A Minibinder on a Bacterial YbaK-Family Domain: A Study of One Interface

The target is a bacterial protein with a YbaK/aminoacyl-tRNA synthetase-associated domain. Domains of this family are best known for removing wrongly attached amino acids from tRNA. The binder is a minibinder of 79 residues. All structures here are computed models, and each variant is called better or worse by predicted interface quality, not by measured affinity; whether any of these designs binds in reality is unknown.

Target sequence: MPDVEEYLKSNGIEFVRHEHPAIFTMADEEKYCPHIPGVAGKNLVIKGKKTGRIFLVILATAKRADLKKFAKIAGESKISFAGPEILREKLDLEPGSVSPFGLINDKNHEIFVYIDKELYETDLLNFHPNINTASLEITKEMFRKFLELLQNKIEIIEL
Starting binder sequence: MDEKDEEIVSDIIKKIYKKYAKNPEKPSIQIEFLEDDGLELSFNLDKEKLKEFKKEFKKELKEKVPKNAEKILKNIKIV

Predicted structure:
């Protein structure tokens, strides 16, 4: 698996690394990471049950995902979360460690990326670098620079 | 389900996961509480350990969040 931080540095994408205990929930975030700058993002890998399409949905950790609304926006009649086997196959990641930076492992650019507009327009963000014991503080400009490197189809939506 | 109940449920999940995980210091787990009171849980436990997890999870829910235990069990999806 390529080192996320080395990939970002080699492409001129600036960030600040923060280490912390493992984060599983919003309550853990408030307990362990009250001083990490930026809005924390979360990353849901979703499968269209009939189409087989794989989605990465990115939104603020504090925001509760509305999967019915997402399915309608994406034009999917039935969806589910992708299981560990799909995460390993498509992203080379484990549950709890998914991040937008995992998209560097999607060699065929098959994953459809949907980003919540509120998060997309947030000036300062943090995401895990494919491990849940660190967070990368990244500006809106640097996050968008990363997105521009991707060949995946990316849509900004209102969730 | 309110935030206090979600915290209790999360603590139950983490406690049982640590018992059965091959590497509890490097956890591979995602807990997602959804807008419609759904709960999605993803982790890498094998089939035998998943059976034991479900058994203990059901028991702990009934003891610690008895008002919501059946609703949670009905709405949880483990992937």
């Amino acid at each position: 698996m390529p080192d996320v931080e080395e990939y970002l540095k080699s492409n001129g994408i600036e960030f600040v690394r923060h280490e912390h205990p493992a984060i599983f929930t919003m309550a853990d975030e408030e307990k362990y990471c009250p001083h990490i700058p930026g809005v924390a993002g979360k990353n849901l890998v979703i499968k269209g049950k009939k189409t087989g399409r794989i989605f990465l949905v990115i939104l603020a950790t504090a925001k509760r995902a509305d999967l019915k609304k997402f399915a309608k926006i994406a034009g999917e009649s039935k969806i589910s979360f992708a299981g560990p086997e799909i995460l390993r196959e498509k992203l080379d990641l484990e549950p709890g460690s998914v991040s937008p930076f995992g998209l560097i492992n999607d060699k065929n650019h098959e994953i459809f990326v949907y980003i919540d507009k509120e998060l997309y327009e947030t000036d300062l963000l943090n995401f895990h670098p494919n491990i849940n014991t660190a967070s990368l503080e990244i500006t809106k400009e640097m996050f968008r620079k990363f997105l521009e490197l991707l060949q995946n189809k990316i849509e900004i939506i209102e969730l | 389900m309110d935030e206090k109940d979600e915290e209790i449920v999360s603590d139950i999940i983490k406690k049982i996961y640590k018992k059965y995980a091959k590497n509890p210091e490097k956890p591979s787990i995602q807990i997602e509480f959804l807008e419609d009171d759904g709960l999605e849980l993803s982790f890498n436990l094998d089939k035998e350990k998943l059976k034991e997890f479900k058994k203990e999870f059901k028991k702990e829910l009934k003891e610690k969040v008895p008002k919501n235990a059946e609703k949670i069990l009905k709405n949880i999806k483990i992937v």

The site on the target is chemically mixed. F24, L44, L67 and F81 offer nonpolar surface. K42, R64 and R88 bring positive charge, while D28, D66 and E94 bring negative charge. Loops containing A65, G83 and P95 add exposed backbone and small side chains.

The starting binder meets this surface with its first helix, its strands and the loops between them. On helix 1, binder E6 forms a salt bridge with target R64, and binder K14 forms one with target D28 while resting against F24. On strand 1, binder E32 pairs with target K42, and binder L34 lies against target L67 and F81. Nearby, the backbone of binder E35 hydrogen-bonds with that of target A65. This is the first working design; each variant below is compared with the working design of its moment.

1. With F33→Y + L34→Q, the predicted affinity of the binder for the target falls, and the working design is kept. Both residues sit on strand 1 of the binder. F33 has only a slight contact with target R64, and Y33 has much the same. L34 lies against target L67 and F81, whereas Q34 keeps only L67. The backbone bond between binder E35 and target A65 also disappears, as does the hydrogen bond from binder N44 to target R88, while binder D36 gains a salt bridge with target K68. A likely contributor is the polar glutamine, which suits nonpolar L67 less well than leucine does.

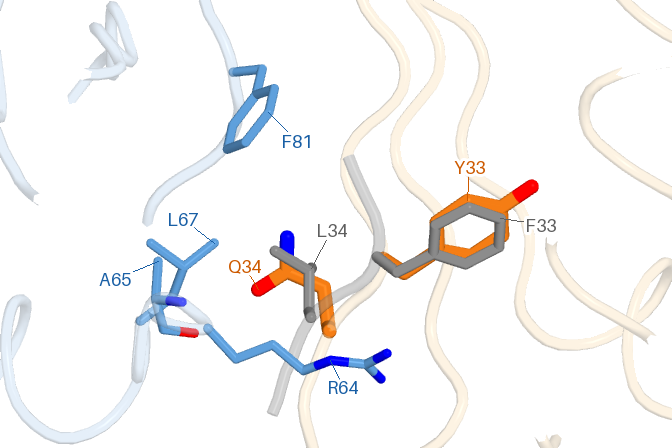
Binder mutations L34→Q and F33→Y near target R64, A65, L67 and F81, with the old side chains gray, the new ones orange and the target's residues blue. Dashes in these pictures mark polar contacts in a single prediction; some don't hold up in repeat predictions, and the text doesn't count them.

2. When E32→W + V79→Y is introduced, the complex with the target is predicted to be much weaker, and the working design stays. Binder E32, on strand 1, pairs its negative charge with target K42 and also touches L44 and F81. Binder V79, at the end of strand 3, rests on target G83. The model finds no reliable placement for this variant, so its new contacts cannot be read. Tryptophan carries no charge to answer K42, which may be part of the cause, but the two mutations cannot be separated.

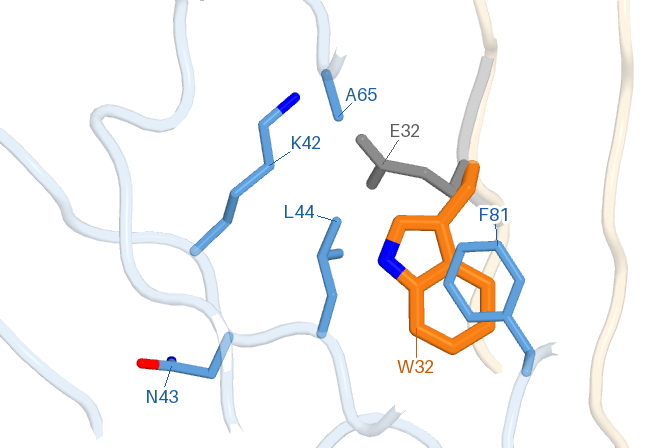
Binder mutation E32→W beside target K42, N43, L44, A65 and F81.

3. It seems that the E6→Q + V79→I variant binds the target far less strongly than the working design, by prediction, so it is not carried forward. E6 lies on helix 1 of the binder, where its negative charge meets positive R64 on the target. V79 again starts from its contact with target G83. Here too the modelled placement is unreliable, and no new contacts can be described. Glutamine is close to glutamate in size but neutral, so the lost charge pairing is a plausible reason; the share owed to isoleucine is unknown.

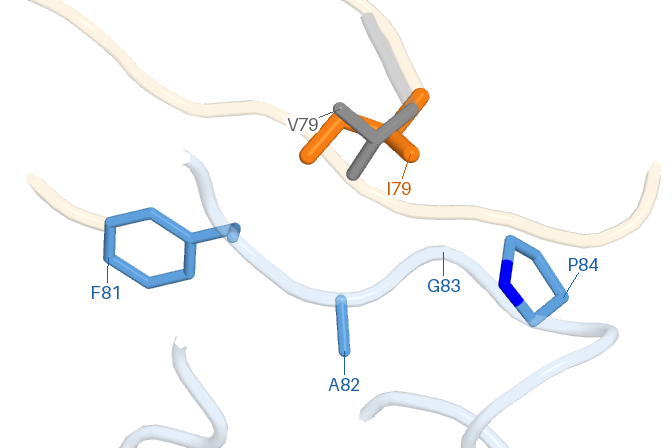
Binder mutation V79→I near target F81, A82, G83 and P84.

4. Following E6→N + Q30→S, this binder is expected to bind the target less tightly, and the working design remains in place. On helix 1, N6 keeps only a slight contact with target R64 in place of the salt bridge. On strand 1, Q30 lightly touches target N43, L44, P95 and G96; the shorter S30 reaches only P95 and G96. The backbone of binder M1 gains a hydrogen bond to R64, while binder N44 loses its bond to target R88. As with glutamine at position 6, a neutral side chain cannot replace the charge pairing with R64, though the serine may also contribute.

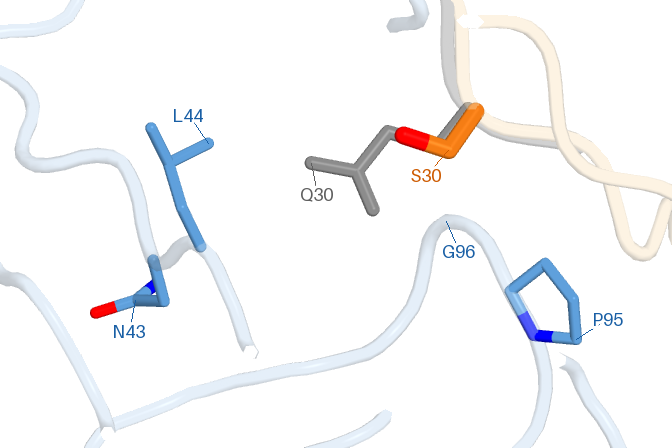
Binder mutation Q30→S near target N43, L44, P95 and G96.

5. With E32→K + F43→L, the predicted hold of the binder on the target loosens greatly, and the working design is retained. In that design, E32 on strand 1 forms the salt bridge with target K42, and F43 on strand 2 makes slight contacts with target P84 and P95. The variant has no dependable modelled placement, so neither new side chain can be assigned contacts. Lysine at position 32 would bring positive charge to a place where the target already presents K42, and this probably counts against it. The effect of L43 cannot be judged from this pair.

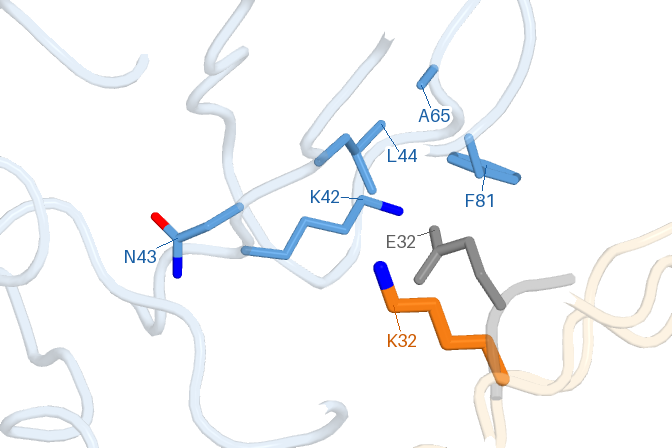
Binder mutation E32→K beside target K42, N43, L44, A65 and F81.

6. With L34→M + E40→M, the predicted affinity of the binder for the target stays about where it was, and the working design is not replaced. On strand 1, M34 keeps the contacts of L34 with target L67 and F81. On strand 2, M40 keeps the contact of E40 with F81. Binder E32 no longer touches F81, but its other contacts remain. Methionine is nonpolar like leucine, which probably helps it fill the same role at position 34.

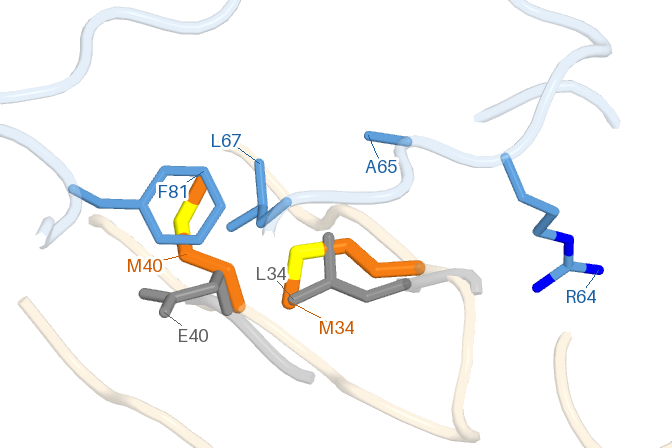
Binder mutations L34→M and E40→M near target R64, A65, L67 and F81.

7. When S10→E + S42→V is introduced, the complex with the target is predicted to be tighter, and this variant becomes the working design. On helix 1, S10 only grazes target T25, whereas E10 rests against it and forms a hydrogen bond. On strand 2, S42 touches target P95, whereas V42 reaches F81, G83 and P95. The bond from binder N44 to target R88 is lost. Valine's larger nonpolar side chain plausibly suits this part of the surface, but the pair does not show how the gain divides between the two positions.

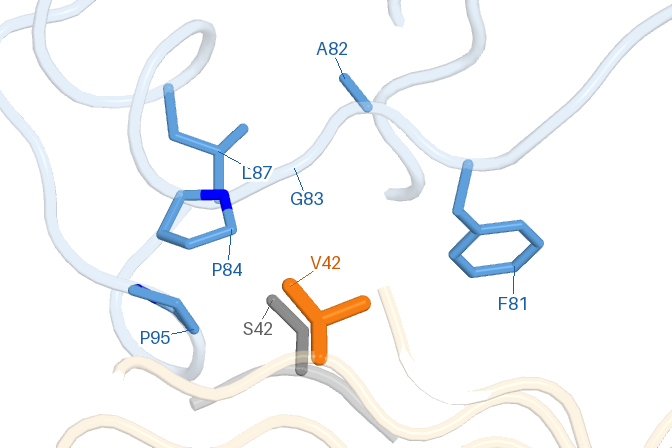
Binder mutation S42→V near target F81, A82, G83, P84, L87 and P95.

8. It seems that the E32→Y + F43→I variant binds the target far less strongly than the working design, by prediction, and it is set aside. On strand 1, Y32 still touches target L44 and F81 and forms a hydrogen bond to the backbone of N43, but the salt bridge of E32 with K42 is gone. On strand 2, I43 keeps a slight contact with P84 and loses the one with P95. Other binder residues gain contacts: Y17 with F24, P27 with N132 and Q30 with G96. These do not prevent the predicted drop, which may reflect the missing negative charge opposite K42.

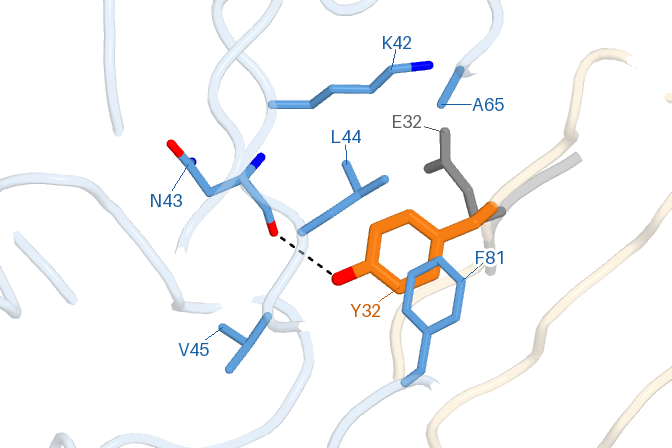
Binder mutation E32→Y near target K42, N43, L44, V45, A65 and F81.

9. Following L34→F + E35→M, this binder is expected to bind the target much less tightly, and the working design is unchanged. F34, on strand 1, keeps target L67 and F81 and adds A65. In the loop that follows, M35 preserves the backbone bond with A65 and touches both R64 and D66, where E35 touches only D66. Binder Y17 also gains F24, D36 a salt bridge with K68, and E40 a hydrogen bond to the backbone of F81. The contacts do not explain the large fall, and neither mutation can be singled out.

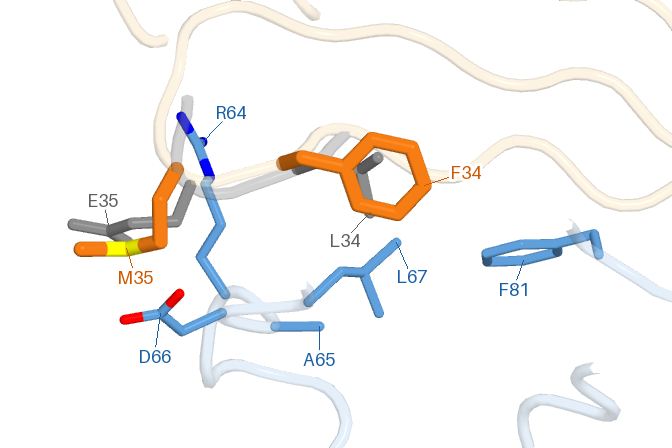
Binder mutations L34→F and E35→M near target R64, A65, D66, L67 and F81.

10. With E35→F + E40→H, the predicted hold of the binder on the target loosens greatly, and the working design carries on. E35, in the loop after strand 1, bonds through its backbone with target A65 and lies against D66. E40, on strand 2, lies against F81. The variant's placement is not modelled reliably, so what F35 and H40 do at the interface is unknown. Phenylalanine puts a bulky nonpolar ring in a place bordered by charged D66, a possible mismatch, but histidine may matter as much.

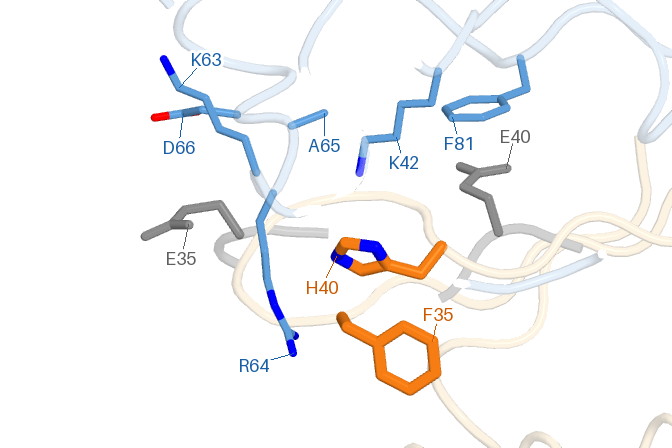
Binder mutations E40→H and E35→F, with the variant laid onto the earlier design's pose, near target K42, K63, R64, A65, D66 and F81.

11. With E35→D + V42→S, the predicted affinity of the binder for the target falls, and the working design holds its place. D35 keeps the backbone bond with target A65 and the contact with D66, but its negative charge now lies close to that of D66. On strand 2, S42 touches only P95, losing the contacts of V42 with F81 and G83. The backbone of binder P27 gains a hydrogen bond to target N132. The smaller, polar serine probably gives up useful nonpolar contact, though the aspartate may share in the loss.

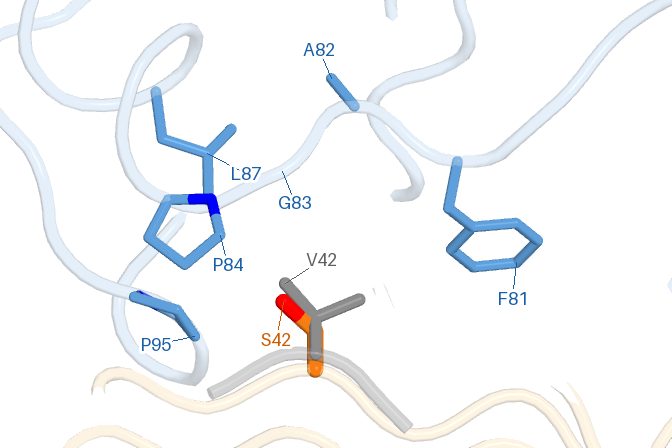
Binder mutation V42→S near target F81, A82, G83, P84, L87 and P95.

12. When E10→T + K14→R is introduced, the complex with the target is predicted to be about the same, and the working design is kept. Both positions lie on helix 1. T10 still touches target T25 but lacks the hydrogen bond of E10. R14 keeps the contact of K14 with F24 and its salt bridge with D28, and adds contact and a hydrogen bond with target Y32. Arginine shares lysine's positive charge, which fits the preserved pairing with D28.

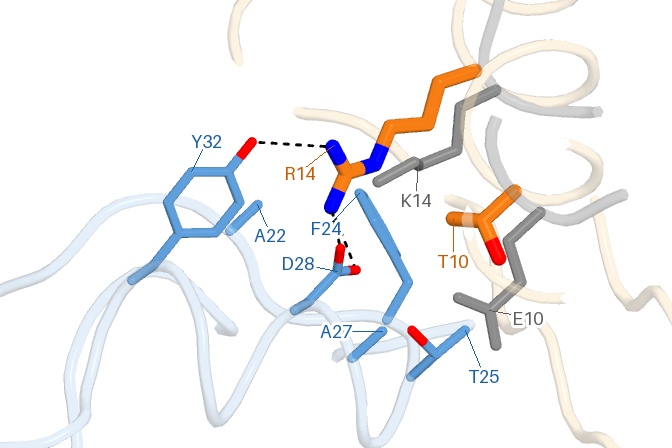
Binder mutations K14→R and E10→T near target A22, F24, T25, A27, D28 and Y32.

13. It seems that the E10→L + L34→R variant binds the target less strongly than the working design, by prediction, and it is not adopted. On helix 1, L10 stays against target T25 but cannot make the side-chain hydrogen bond of E10. On strand 1, R34 keeps target L67 and loses F81. A charged arginine is a poorer match than leucine for nonpolar L67, much as polar glutamine appears to be, although L10 may also play a part.

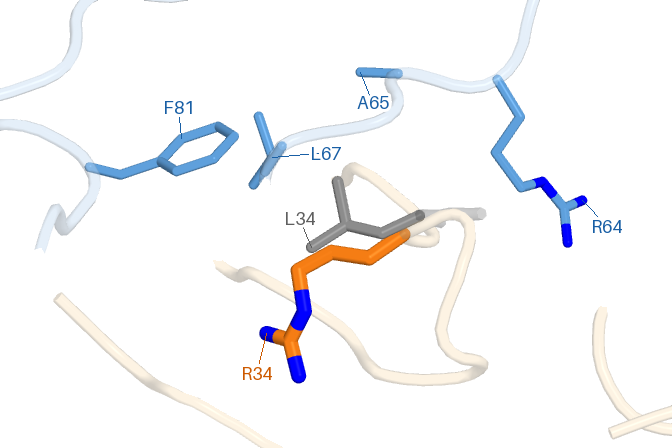
Binder mutation L34→R near target R64, A65, L67 and F81.

14. Following S28→G + F43→L, this binder is expected to bind the target much more tightly, and this variant becomes the working design. In the loop before strand 1, S28 lies against target E94; G28 instead forms a backbone-to-backbone hydrogen bond with P95. On strand 2, L43 keeps the slight contacts of F43 with P84 and P95. Helix 1 changes as well, with E10 now touching M26 and bonding to the backbone of M26 and A27. Three contacts are lost: P27 with F24, and L34 and V79 with F81. The new bond at G28 may contribute, but the pair does not isolate it.

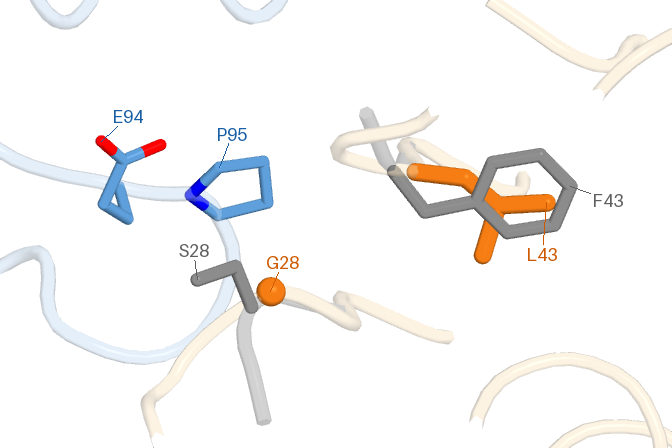
Binder mutations S28→G and F43→L near target E94 and P95.

15. With E10→Y + K14→R, the predicted hold of the binder on the target loosens, and the working design stays. On helix 1, Y10 keeps only target T25, losing M26 and both hydrogen bonds to the target's backbone. R14 keeps F24 but loses T25 and the salt bridge with D28. Binder K18 and I29 also lose F24, and P27 loses N132. The lost charge pairing with D28 is a plausible cost; since R14 holds that pairing beside T10, arginine alone need not be to blame.

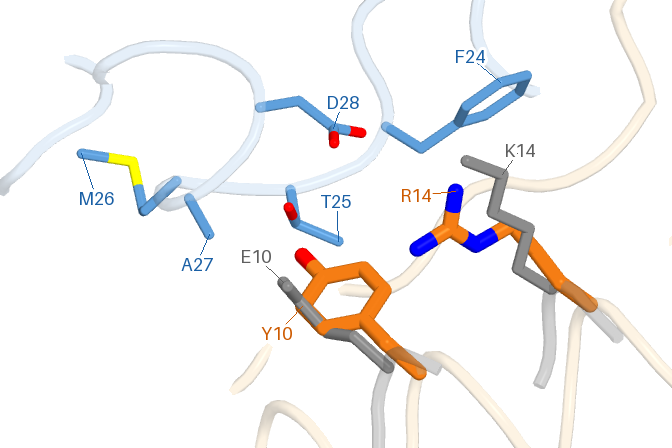
Binder mutations E10→Y and K14→R near target F24, T25, M26, A27 and D28.

16. With E7→Q + L43→Q, the predicted affinity of the binder for the target stays about where it was, and the working design is retained. On helix 1, Q7 touches target A27 more lightly than E7 does. On strand 2, Q43 keeps the same slight contacts with P84 and P95 as L43. E10 loses M26, and Q30 loses P95, while V79 regains F81. With so little contact at position 43, a change from nonpolar to polar may simply matter little there.

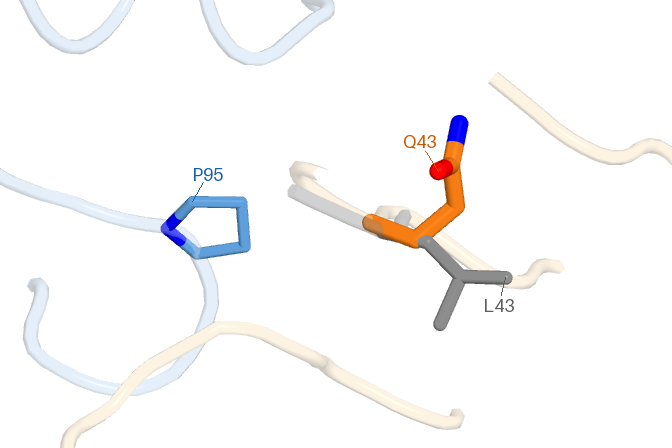
Binder mutation L43→Q near target P95.

17. When K18→L + G28→L is introduced, the complex with the target is predicted to be much weaker, and the working design is not replaced. L18, on helix 1, still touches target F24, but without lysine's charge. In the loop before strand 1, L28 lies against E94, and the backbone bond of G28 with P95 is gone. E10 and Q30 lose some contacts too. A nonpolar leucine beside charged E94 is a likely mismatch, though the change at position 18 is not ruled out.

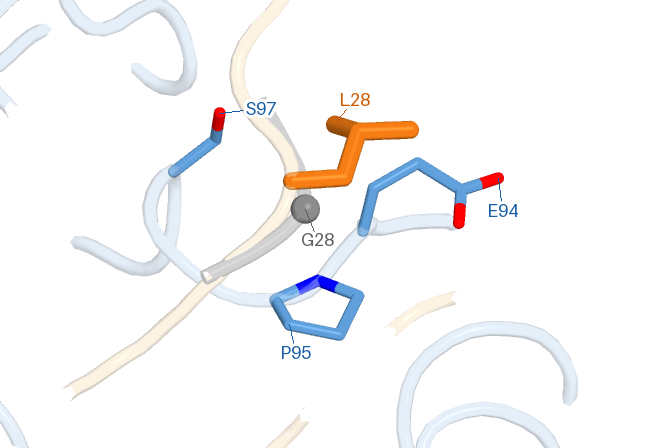
Binder mutation G28→L near target E94, P95 and S97.

The best design overall is the one adopted at variant 14. It differs from the starting binder by S10→E, S28→G, S42→V and F43→L, and is predicted to bind far better than that starting point.

Final binder sequence: MDEKDEEIVEDIIKKIYKKYAKNPEKPGIQIEFLEDDGLELVLNLDKEKLKEFKKEFKKELKEKVPKNAEKILKNIKIV

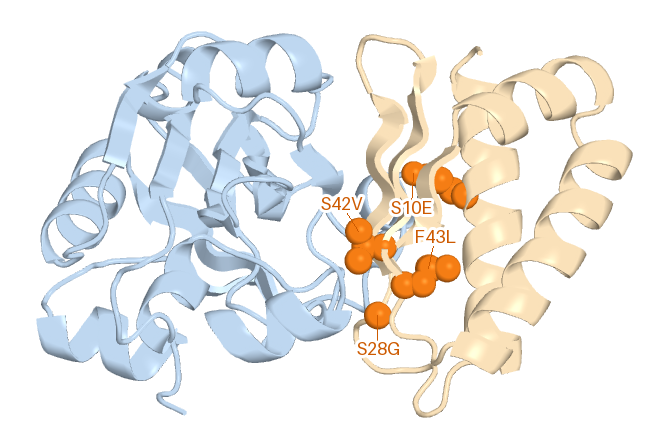
The whole final complex, with the target pale blue, the binder pale orange, and the side chains that differ from the start shown as orange spheres.

What this target wants, as far as the predictions favor anything, is a binder that matches its charges and covers its nonpolar patches. Position 32 gives the most consistent signal: glutamate pairs with target K42, and tryptophan, lysine and tyrosine all accompany large predicted losses, though each comes with a second mutation. Glutamate at position 6, opposite R64, is likewise favored over glutamine and asparagine. At position 14, a positive side chain suits D28; arginine is tolerated in one pairing but not in another.

Position 34 calls for a nonpolar side chain against L67. Leucine and methionine serve about equally, while glutamine and arginine are best avoided; phenylalanine fares badly alongside a change at 35, for reasons the contacts leave open. Position 42 favors valine over serine near F81, G83 and P95. Position 35 is best left as glutamate, since methionine, phenylalanine and aspartate all appear in weaker variants, even where the backbone bond to A65 survives.

At position 28, glycine is favored, with its backbone bond to P95, and bulky leucine is to be avoided. At position 10, glutamate does well and threonine is tolerated, while leucine and tyrosine appear in weaker pairs. Position 43 seems permissive, since leucine and glutamine score alike there. Valine at 79 is the cautious choice, because tyrosine and isoleucine both occur in much weaker variants, though never alone. Because the mutations come in pairs, these preferences are guides to the next design rather than settled rules.